The target is a bacterial NIF system FeS cluster assembly NifU C-terminal domain-containing protein.

Target sequence: MREKVVNALNRVRPYLQNDGGDIDLIEITDDMTVKVKLTGACHGCPYAMQTLRAGVEQAIIQEVPEIRHVISA

Starting nanobody binder, numbered sequentially along the chain: QVQLQESGGGLVQAGGSLRLSCAASGRTFGIVAMGWFRKAPGKEREFVAAIIWRDGSIYYADSVKGRFAFSRDNAKNTVYLQMNSLKPEDTAVYYCVALVVATDSDGYPGLGKYWGQGTQVTVSS

This is the structural model for those sequences.
């Protein structure tokens, strides 16, 4: 489980780094929520954080269907 | 691969209105979000409005709230930006953008950002 999530995160990381950001795995909870730390990007632009979170979530769930949600810490 | 086609730009007097359209074509099933950015001469490109496709949440830049209205047509993968009470400060090239989950050549999902070619909006005083 954790290995699959890490692999999926690594596949989206280049997109985030190309945009000046990064992503780190914090934990995977018992209810199958993935907590991540999204760094960089535009401050004061709430759309940036929400669009990135939604994109990461859809990409991770497509590869690891057991995951329920991805949240940003 | 997603292609974006903007339309609806033009010249309008201050206080006037325009409606921009952006149609997405190609591999559109993985669209996560669509939105608009604008670039004015001498300024950084700035966010205007966006929608998260799955839940329908819409976000606006503070400078356009109450004047611009974002909408979509799910069946046509098209978004619209109704721009009312236009000001000279709204003059810019407006770009449609899409964030898409797409499978790469190795079969793994990734993220891609796709931009239209832009449409000019000019607001005269």
């Amino acid at each position: 489980m954790r290995e699959k999530v890490v692999n999926a995160l690594n596949r989206v990381r280049p997109y985030l780094q190309n945009d000046g950001g990064d992503i780190d795995l914090i934990e995977i909870t018992d209810d199958m929520t993935v907590k991540v730390k999204l760094t960089g990007a535009c401050h004061g632009c709430p759309y940036a954080m929400q669009t990135l979170r939604a994109g990461v979530e859809q990409a991770i769930i497509q590869e690891v269907p057991e995951i329920r949600h991805v949240i940003s810490a | 691969q997603v292609q974006l086609q903007e339309s609806g730009g033009g010249l309008v007097q201050a206080g006037g209105s325009l409606r921009l359209s952006c149609a997405a074509s190609g591999r559109t099933f993985g669209i996560v979000a669509m939105g608009w950015f604008r670039k004015a001469p001498g300024k950084e490109r700035e966010f205007v409005a966006a929608i998260i496709w799955r839940d329908g949440s819409i976000y606006y830049a503070d400078s356009v709230k109450g004047r611009f209205a974002f909408s979509r047509d799910n069946a046509k993968n098209t978004v619209y930006l109704q721009m009312n009470s236009l000001k000279p400060e709204d003059t810019a090239v407006y770009y449609c953008v899409a964030l898409v989950v797409a499978t790469d050549s190795d079969g793994y999902p990734g993220l891609g950002k796709y931009w239209g070619q832009g449409t000019q909006v000019t607001v005269s005083s």

All structures and binding outcomes here are computational predictions, and none has been measured.

## Step 1: p.Leu99Ser/p.Leu111Arg

In the binder's CDR3 loop, Leu99 rests on target Tyr15 and Thr51, and Leu111 on target Val12, Tyr15 and Gly55. What would you expect from p.Leu99Ser/p.Leu111Arg?

Result: A decline in predicted binding, so the starting design remains the parent. The variant has no reliable placement on the target. Polar side chains probably suit this hydrophobic patch poorly, though this step cannot separate the two mutations.

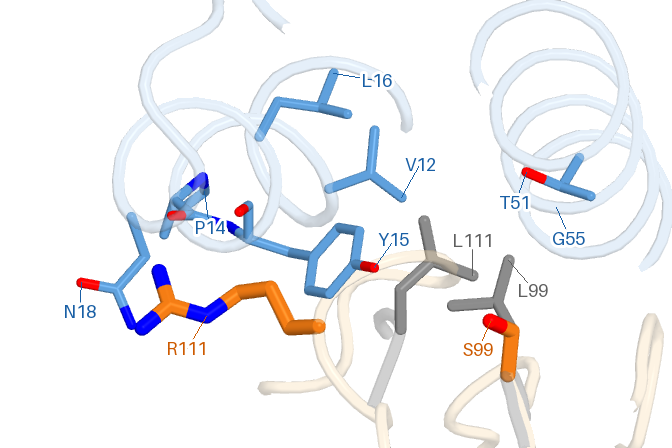
The p.Leu99Ser/p.Leu111Arg variant laid onto the parent's pose, with old side chains gray, new ones orange and target residues, including Val12, Tyr15, Thr51 and Gly55, blue. Dashes in these pictures mark polar contacts in a single prediction; some don't hold up in repeat predictions, and the text doesn't count them.

## Step 2: p.Ile31Thr

Binder Ile31, in CDR1, only grazes target Gln58. How does p.Ile31Thr affect affinity?

Result: No discernible effect is predicted, and the parent stays. Threonine brushes Gln58 just as lightly, suggesting that this side chain contributes little.

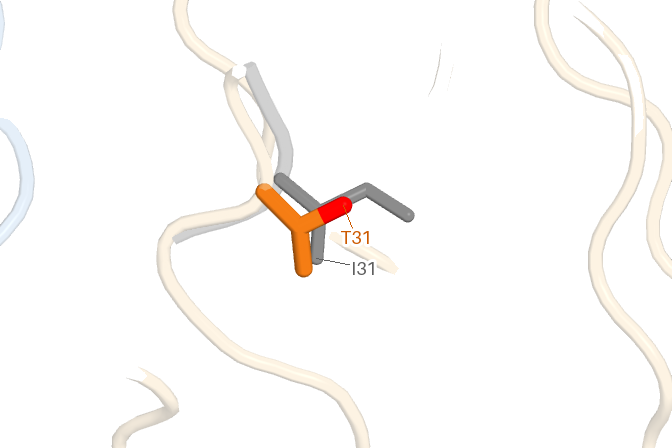
The p.Ile31Thr mutation, with no target residue near enough to draw.

## Step 3: p.Lys113Ile

Binder Lys113, in CDR3, lies against target Tyr15 and forms a salt bridge with target Asp19. Does p.Lys113Ile enhance affinity over the parent?

Result: No, predicted affinity is greatly diminished, and the mutation is dropped. No trustworthy bound structure emerges. Lysine offers both a flexible hydrocarbon stem for the aromatic ring and a positive tip for the acid, a combination isoleucine probably cannot replace.

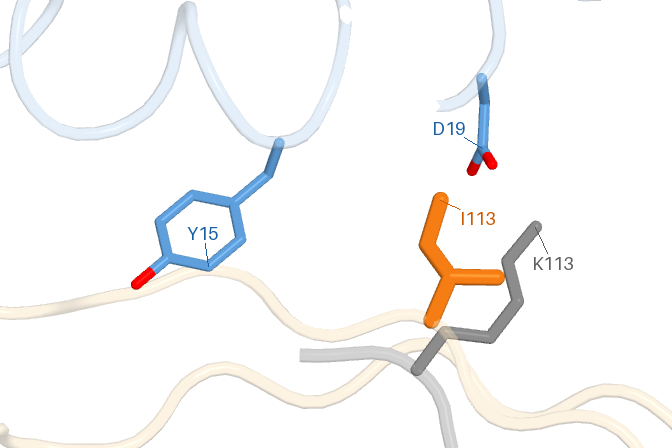
The p.Lys113Ile mutation beside target Tyr15 and Asp19.

## Step 4: p.Leu111Arg

Binder Leu111 sits against target Val12, Tyr15 and Gly55. Would p.Leu111Arg on its own be a step backward?

Result: Yes, predicted binding worsens sharply, and the parent stays. The variant cannot be placed with confidence, plausibly because burying a charge in this nonpolar patch is costly. Why the double mutation in step 1 suffers less is unexplained.

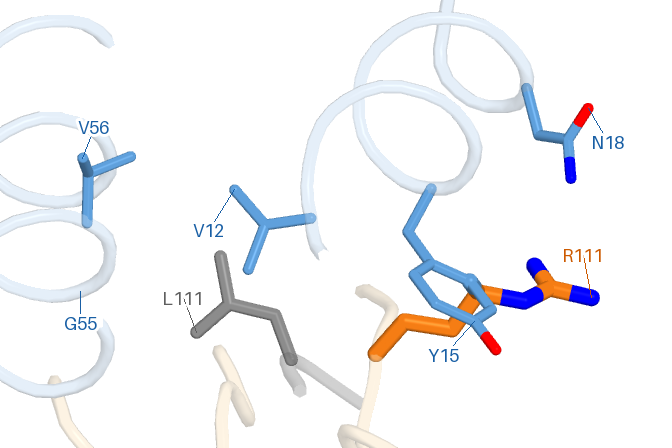
The p.Leu111Arg mutation among target Val12, Tyr15, Asn18, Gly55 and Val56.

## Step 5: p.Ala50Gly/p.Arg54Asn

In the binder's CDR2, Ala50 has no consistent target contact, while Arg54 forms a salt bridge with target Glu57. Would p.Ala50Gly/p.Arg54Asn be a gain or a loss?

Result: A predicted gain, and this variant becomes the parent. Asn54 hydrogen-bonds to target Gln58, and Gly50 lightly touches target Tyr47. Elsewhere in the binder, the Met34 backbone gains a hydrogen bond to that tyrosine, Ile52 packs against it, and Tyr59 meets target Pro46. Removing the alanine methyl may let the tyrosine settle closer, but neither mutation can be credited alone.

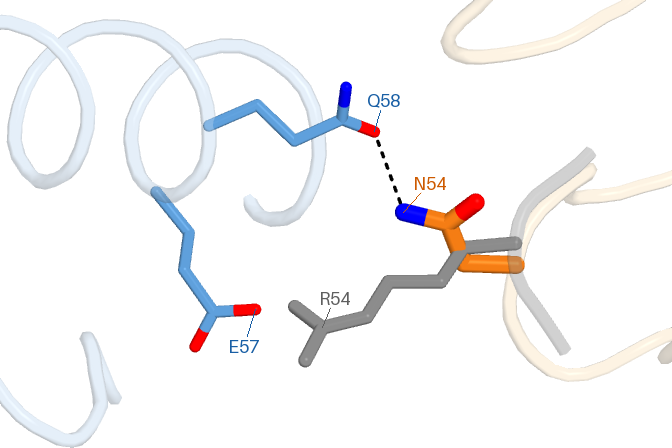
The p.Arg54Asn mutation beside target Glu57 and Gln58.

## Step 6: p.Pro109Thr

Binder Pro109, in CDR3, leans on Ala59, Gln62 and Glu63 of a target helix. What outcome would you anticipate from p.Pro109Thr?

Result: A decline in modelled binding, so proline stays. Threonine keeps the packing on Ala59 and Glu63 and adds backbone and side-chain hydrogen bonds to Glu63, but loses Gln62. Proline's shape and rigidity may be worth more than these polar contacts, which must compete with water.

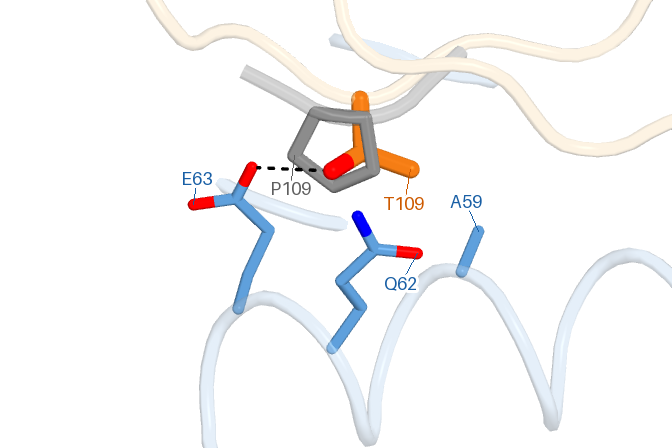
The p.Pro109Thr mutation facing target Ala59, Gln62 and Glu63.

## Step 7: p.Ala33Arg

Binder Ala33, in CDR1, sits against target Thr51. What does p.Ala33Arg do to affinity?

Result: Predicted affinity decreases steeply, and the parent stays. There is no dependable pose to inspect, but a space that suits a methyl group probably cannot hold a long, charged side chain.

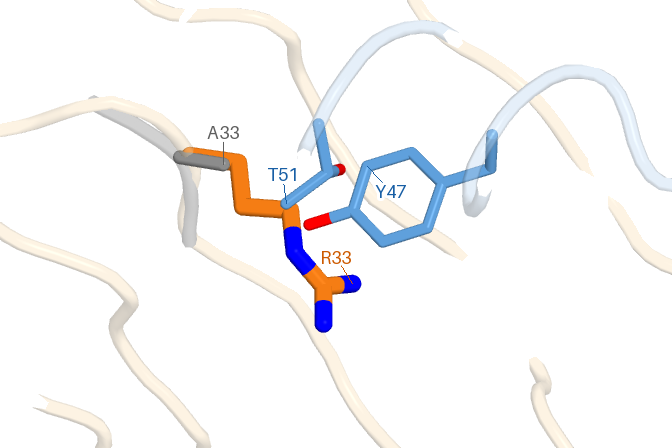
The p.Ala33Arg variant laid onto the parent's pose, near target Tyr47 and Thr51.

## Step 8: p.Ile31Thr

With CDR2 changed, binder Ile31 still only skims target Gln58. Does p.Ile31Thr enhance affinity over this parent?

Result: No, predicted affinity is comparable, and isoleucine stays. Threonine makes the same faint contact, consistent with a side chain at the margin of the interface.

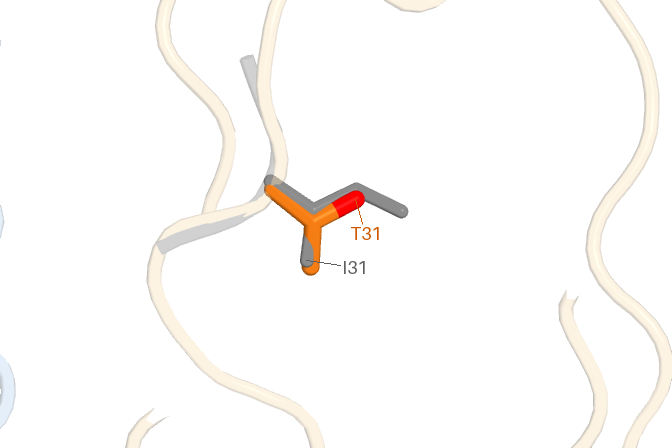
A close-up of p.Ile31Thr, with no target residue within drawing distance.

## Step 9: p.Gly30Ser

Binder Gly30, in CDR1, makes only glancing contact with target Gln58. Would p.Gly30Ser set the binder back?

Result: No, it is a predicted step forward, and Ser30 joins the parent. Serine also just brushes Gln58, while binder Ala33 gains packing against target Tyr47. Being less flexible than glycine, serine may steady the loop; its own contacts do not explain the gain.

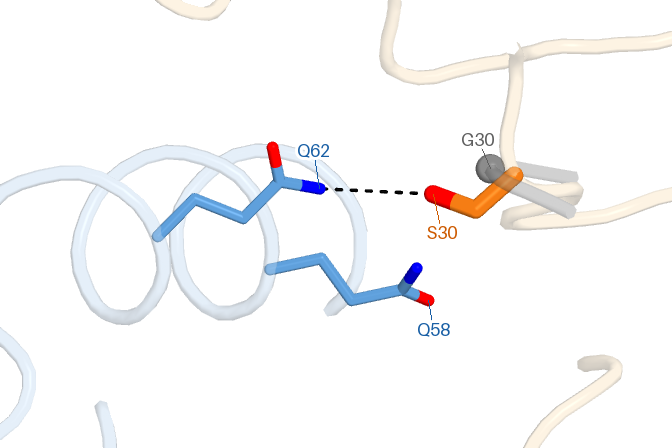
The p.Gly30Ser mutation near target Gln58 and Gln62.

## Step 10: p.Val101Asp

Binder Val101, in CDR3, nestles against target Gln58 and Ala59. Is p.Val101Asp a gain or a loss for binding?

Result: A large predicted loss, so valine stays. Aspartate trades that packing for a hydrogen bond to target Gln62. Binder Val32 loses its packing on Gln58, binder Asn54 its hydrogen bond to Gln58, and binder Pro109 its packing on Gln62. A charge in this snug spot seems to unsettle all three loops.

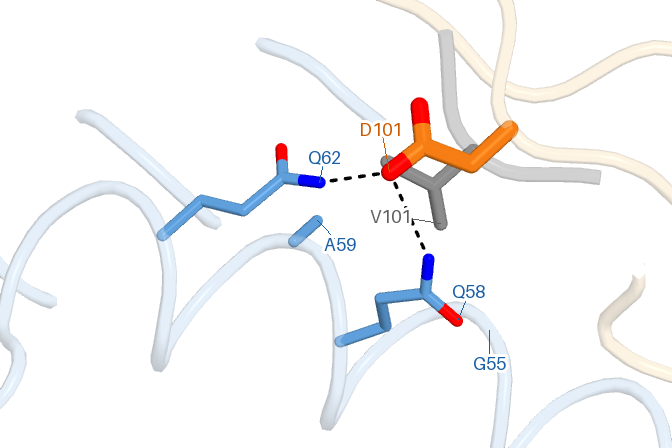
The p.Val101Asp mutation with target Gly55, Gln58, Ala59 and Gln62.

## Step 11: p.Met34Ser

Binder Met34, in CDR1, hydrogen-bonds to target Tyr47 through its backbone. What would you expect if you tried p.Met34Ser?

Result: A steep decline in predicted binding, and the parent stays. The backbone bond survives and binder Val101 picks up target Gly55, but binder Ala33 no longer packs against Tyr47, and binder Asn54 loses its hydrogen bond to target Gln58. Methionine's side chain probably supports the loops from within the nanobody, a role serine is too small to fill.

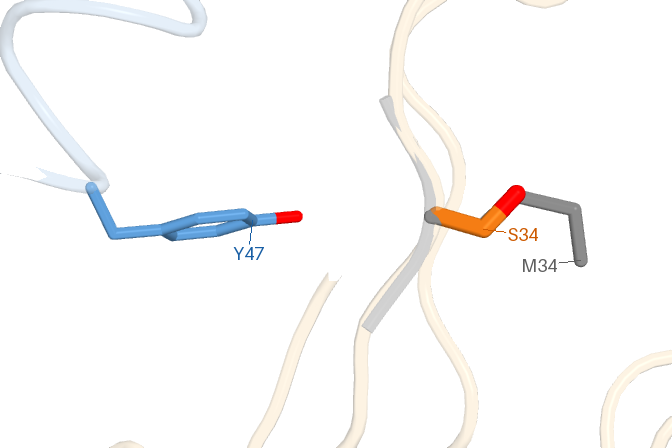
The p.Met34Ser mutation beside target Tyr47.

## Step 12: p.Leu111Trp/p.Lys113Ile

In this parent's CDR3, Leu111 contacts target Val12, Tyr15 and Gly55, and Lys113 rests on Tyr15. How does p.Leu111Trp/p.Lys113Ile affect affinity?

Result: Computed affinity decreases greatly, and neither mutation is kept. Tryptophan retains Tyr15 and Gly55 and reaches target Leu16, Leu52 and Val56, but gives up Val12. Ile113 leaves Tyr15 and scarcely reaches target Asp19.

Binder Thr103 gains a hydrogen bond to target Gln62, while binder Asn54 loses its bond to target Gln58 and binder Leu99 comes off Tyr15. Poorer packing around Tyr15 may be responsible. Since p.Lys113Ile alone is very damaging in step 3, tryptophan's own effect remains unknown.

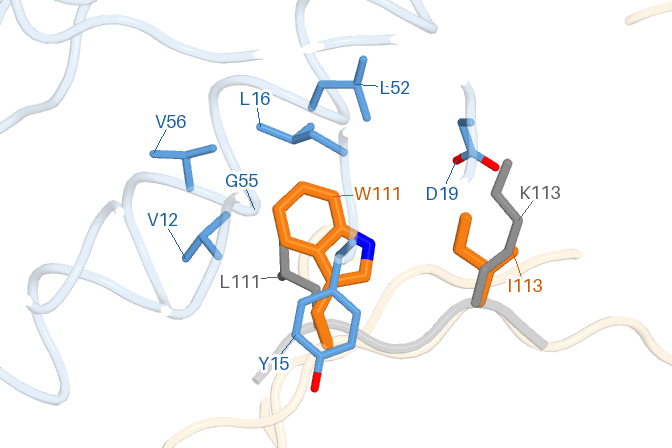
The p.Leu111Trp/p.Lys113Ile mutations among target residues including Val12, Tyr15, Leu16, Asp19 and Leu52.

## Step 13: p.Ala33Ile

Binder Ala33 now touches both Tyr47 and Thr51 of the target. Does the p.Ile33 variant made by p.Ala33Ile bind more tightly than the parent?

Result: No, predicted affinity is much diminished, and alanine stays. The variant finds no convincing bound position. With both charged arginine and nonpolar isoleucine faring badly here, size is the likely problem.

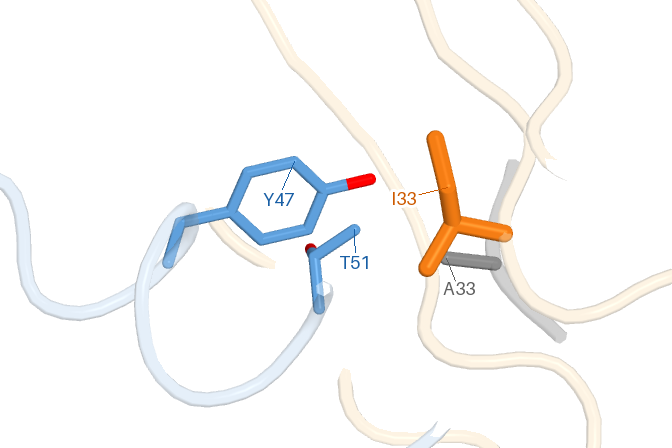
The p.Ala33Ile mutation next to target Tyr47 and Thr51.

## Step 14: p.Val32Ala/p.Tyr108Asn

Binder Val32, in CDR1, covers target Ala54, Gly55 and Gln58, while binder Tyr108, in CDR3, lies against target Arg11. Would p.Val32Ala/p.Tyr108Asn be a step backward?

Result: Yes, predicted binding worsens, and the parent stays. Ala32 hardly reaches valine's partners, and binder Ala33 loses its packing on target Tyr47. Asn108 still packs against Arg11 and adds a hydrogen bond to it. Looser CDR1 packing is a plausible cause, though either mutation could contribute.

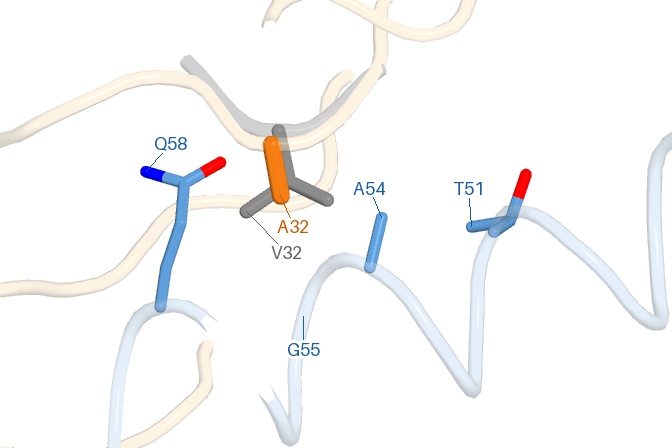
The p.Val32Ala mutation opposite target Thr51, Ala54, Gly55 and Gln58.

## Step 15: p.Gly110Val

Binder Gly110, in CDR3, makes no lasting contact with the target. Would p.Gly110Val bring a gain or a loss?

Result: A gain in predicted binding, and Val110 joins the parent. It only grazes target Arg11, which hardly explains the improvement. Valine may instead stiffen the loop between binder Pro109 and Leu111, both of which press against the target.

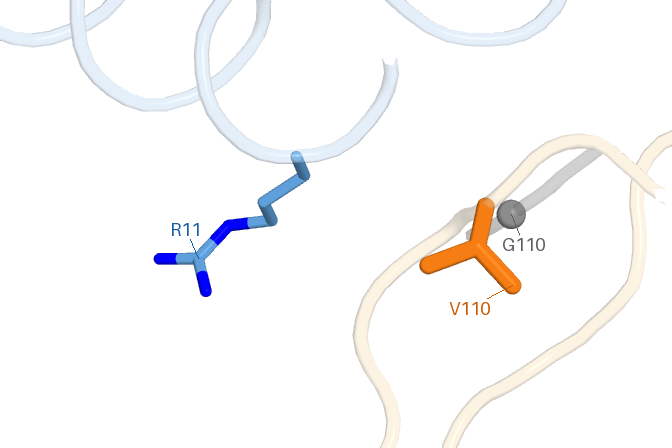
The p.Gly110Val mutation near target Arg11.

## Step 16: p.Ile31Thr

The backbone of binder Ile31 now hydrogen-bonds to target Gln58. What would you anticipate from p.Ile31Thr in this setting?

Result: Essentially no change in predicted binding, so the parent stays. Threonine preserves the backbone bond, which probably depends little on which of the two side chains is present.

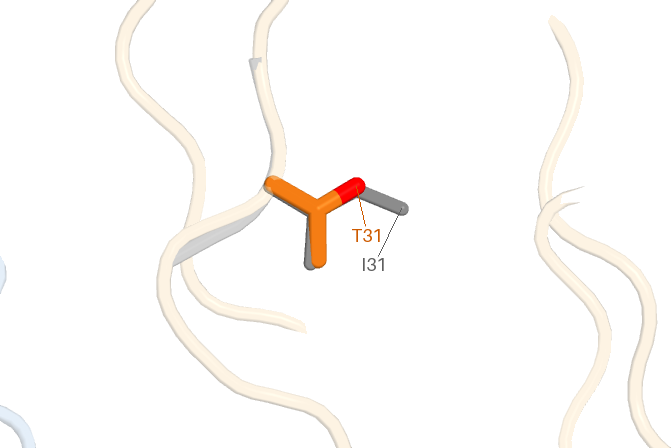
The p.Ile31Thr mutation, with no target residue close enough to appear.

## What the predictions favor

The best design carries p.Gly30Ser/p.Ala50Gly/p.Arg54Asn/p.Gly110Val. It is predicted to bind far better than the starting nanobody, with a confidently modelled interface.

Final sequence: QVQLQESGGGLVQAGGSLRLSCAASGRTFSIVAMGWFRKAPGKEREFVAGIIWNDGSIYYADSVKGRFAFSRDNAKNTVYLQMNSLKPEDTAVYYCVALVVATDSDGYPVLGKYWGQGTQVTVSS

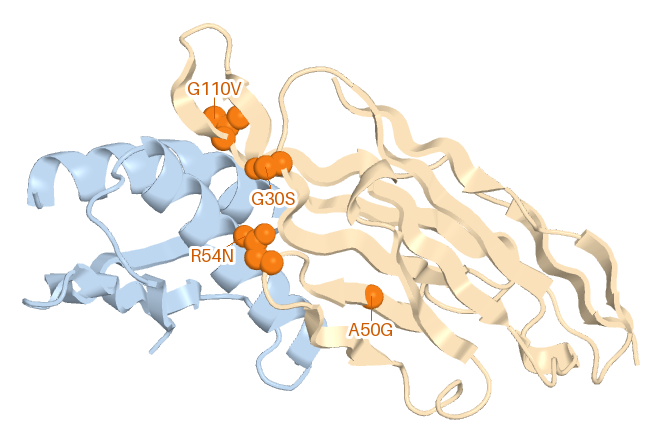
The whole final complex, with the target pale blue, the binder pale orange and the side chains that differ from the start shown as orange spheres.

The predictions favor close, nonpolar packing against the target's helices. Binder Leu99 and Leu111 surround target Tyr15, joined by the long side chain of Lys113. Binder Val32, Val101 and Pro109 follow the target helix from Ala54 to Glu63, and binder Tyr108 covers target Arg11.

Target Tyr47 is another anchor, met by the binder's hydrophobic Phe47, Ile52 and Tyr59 and by its Met34 backbone. Nearby, the binder does best with a small alanine at 33 and the bulk of methionine at 34. The predictions also favor binder Gly50 together with Asn54, which hydrogen-bonds to target Gln58, and prefer Ser30 and Val110 to glycines at the interface's edge. Binder position 31 accepts isoleucine or threonine equally.

The binder changes they argue against are charge at 101 or 111, bulk at 33, serine at 34, threonine at 109 and isoleucine at 113. On this surface, they favor preserving snug packing over trading it for new hydrogen bonds.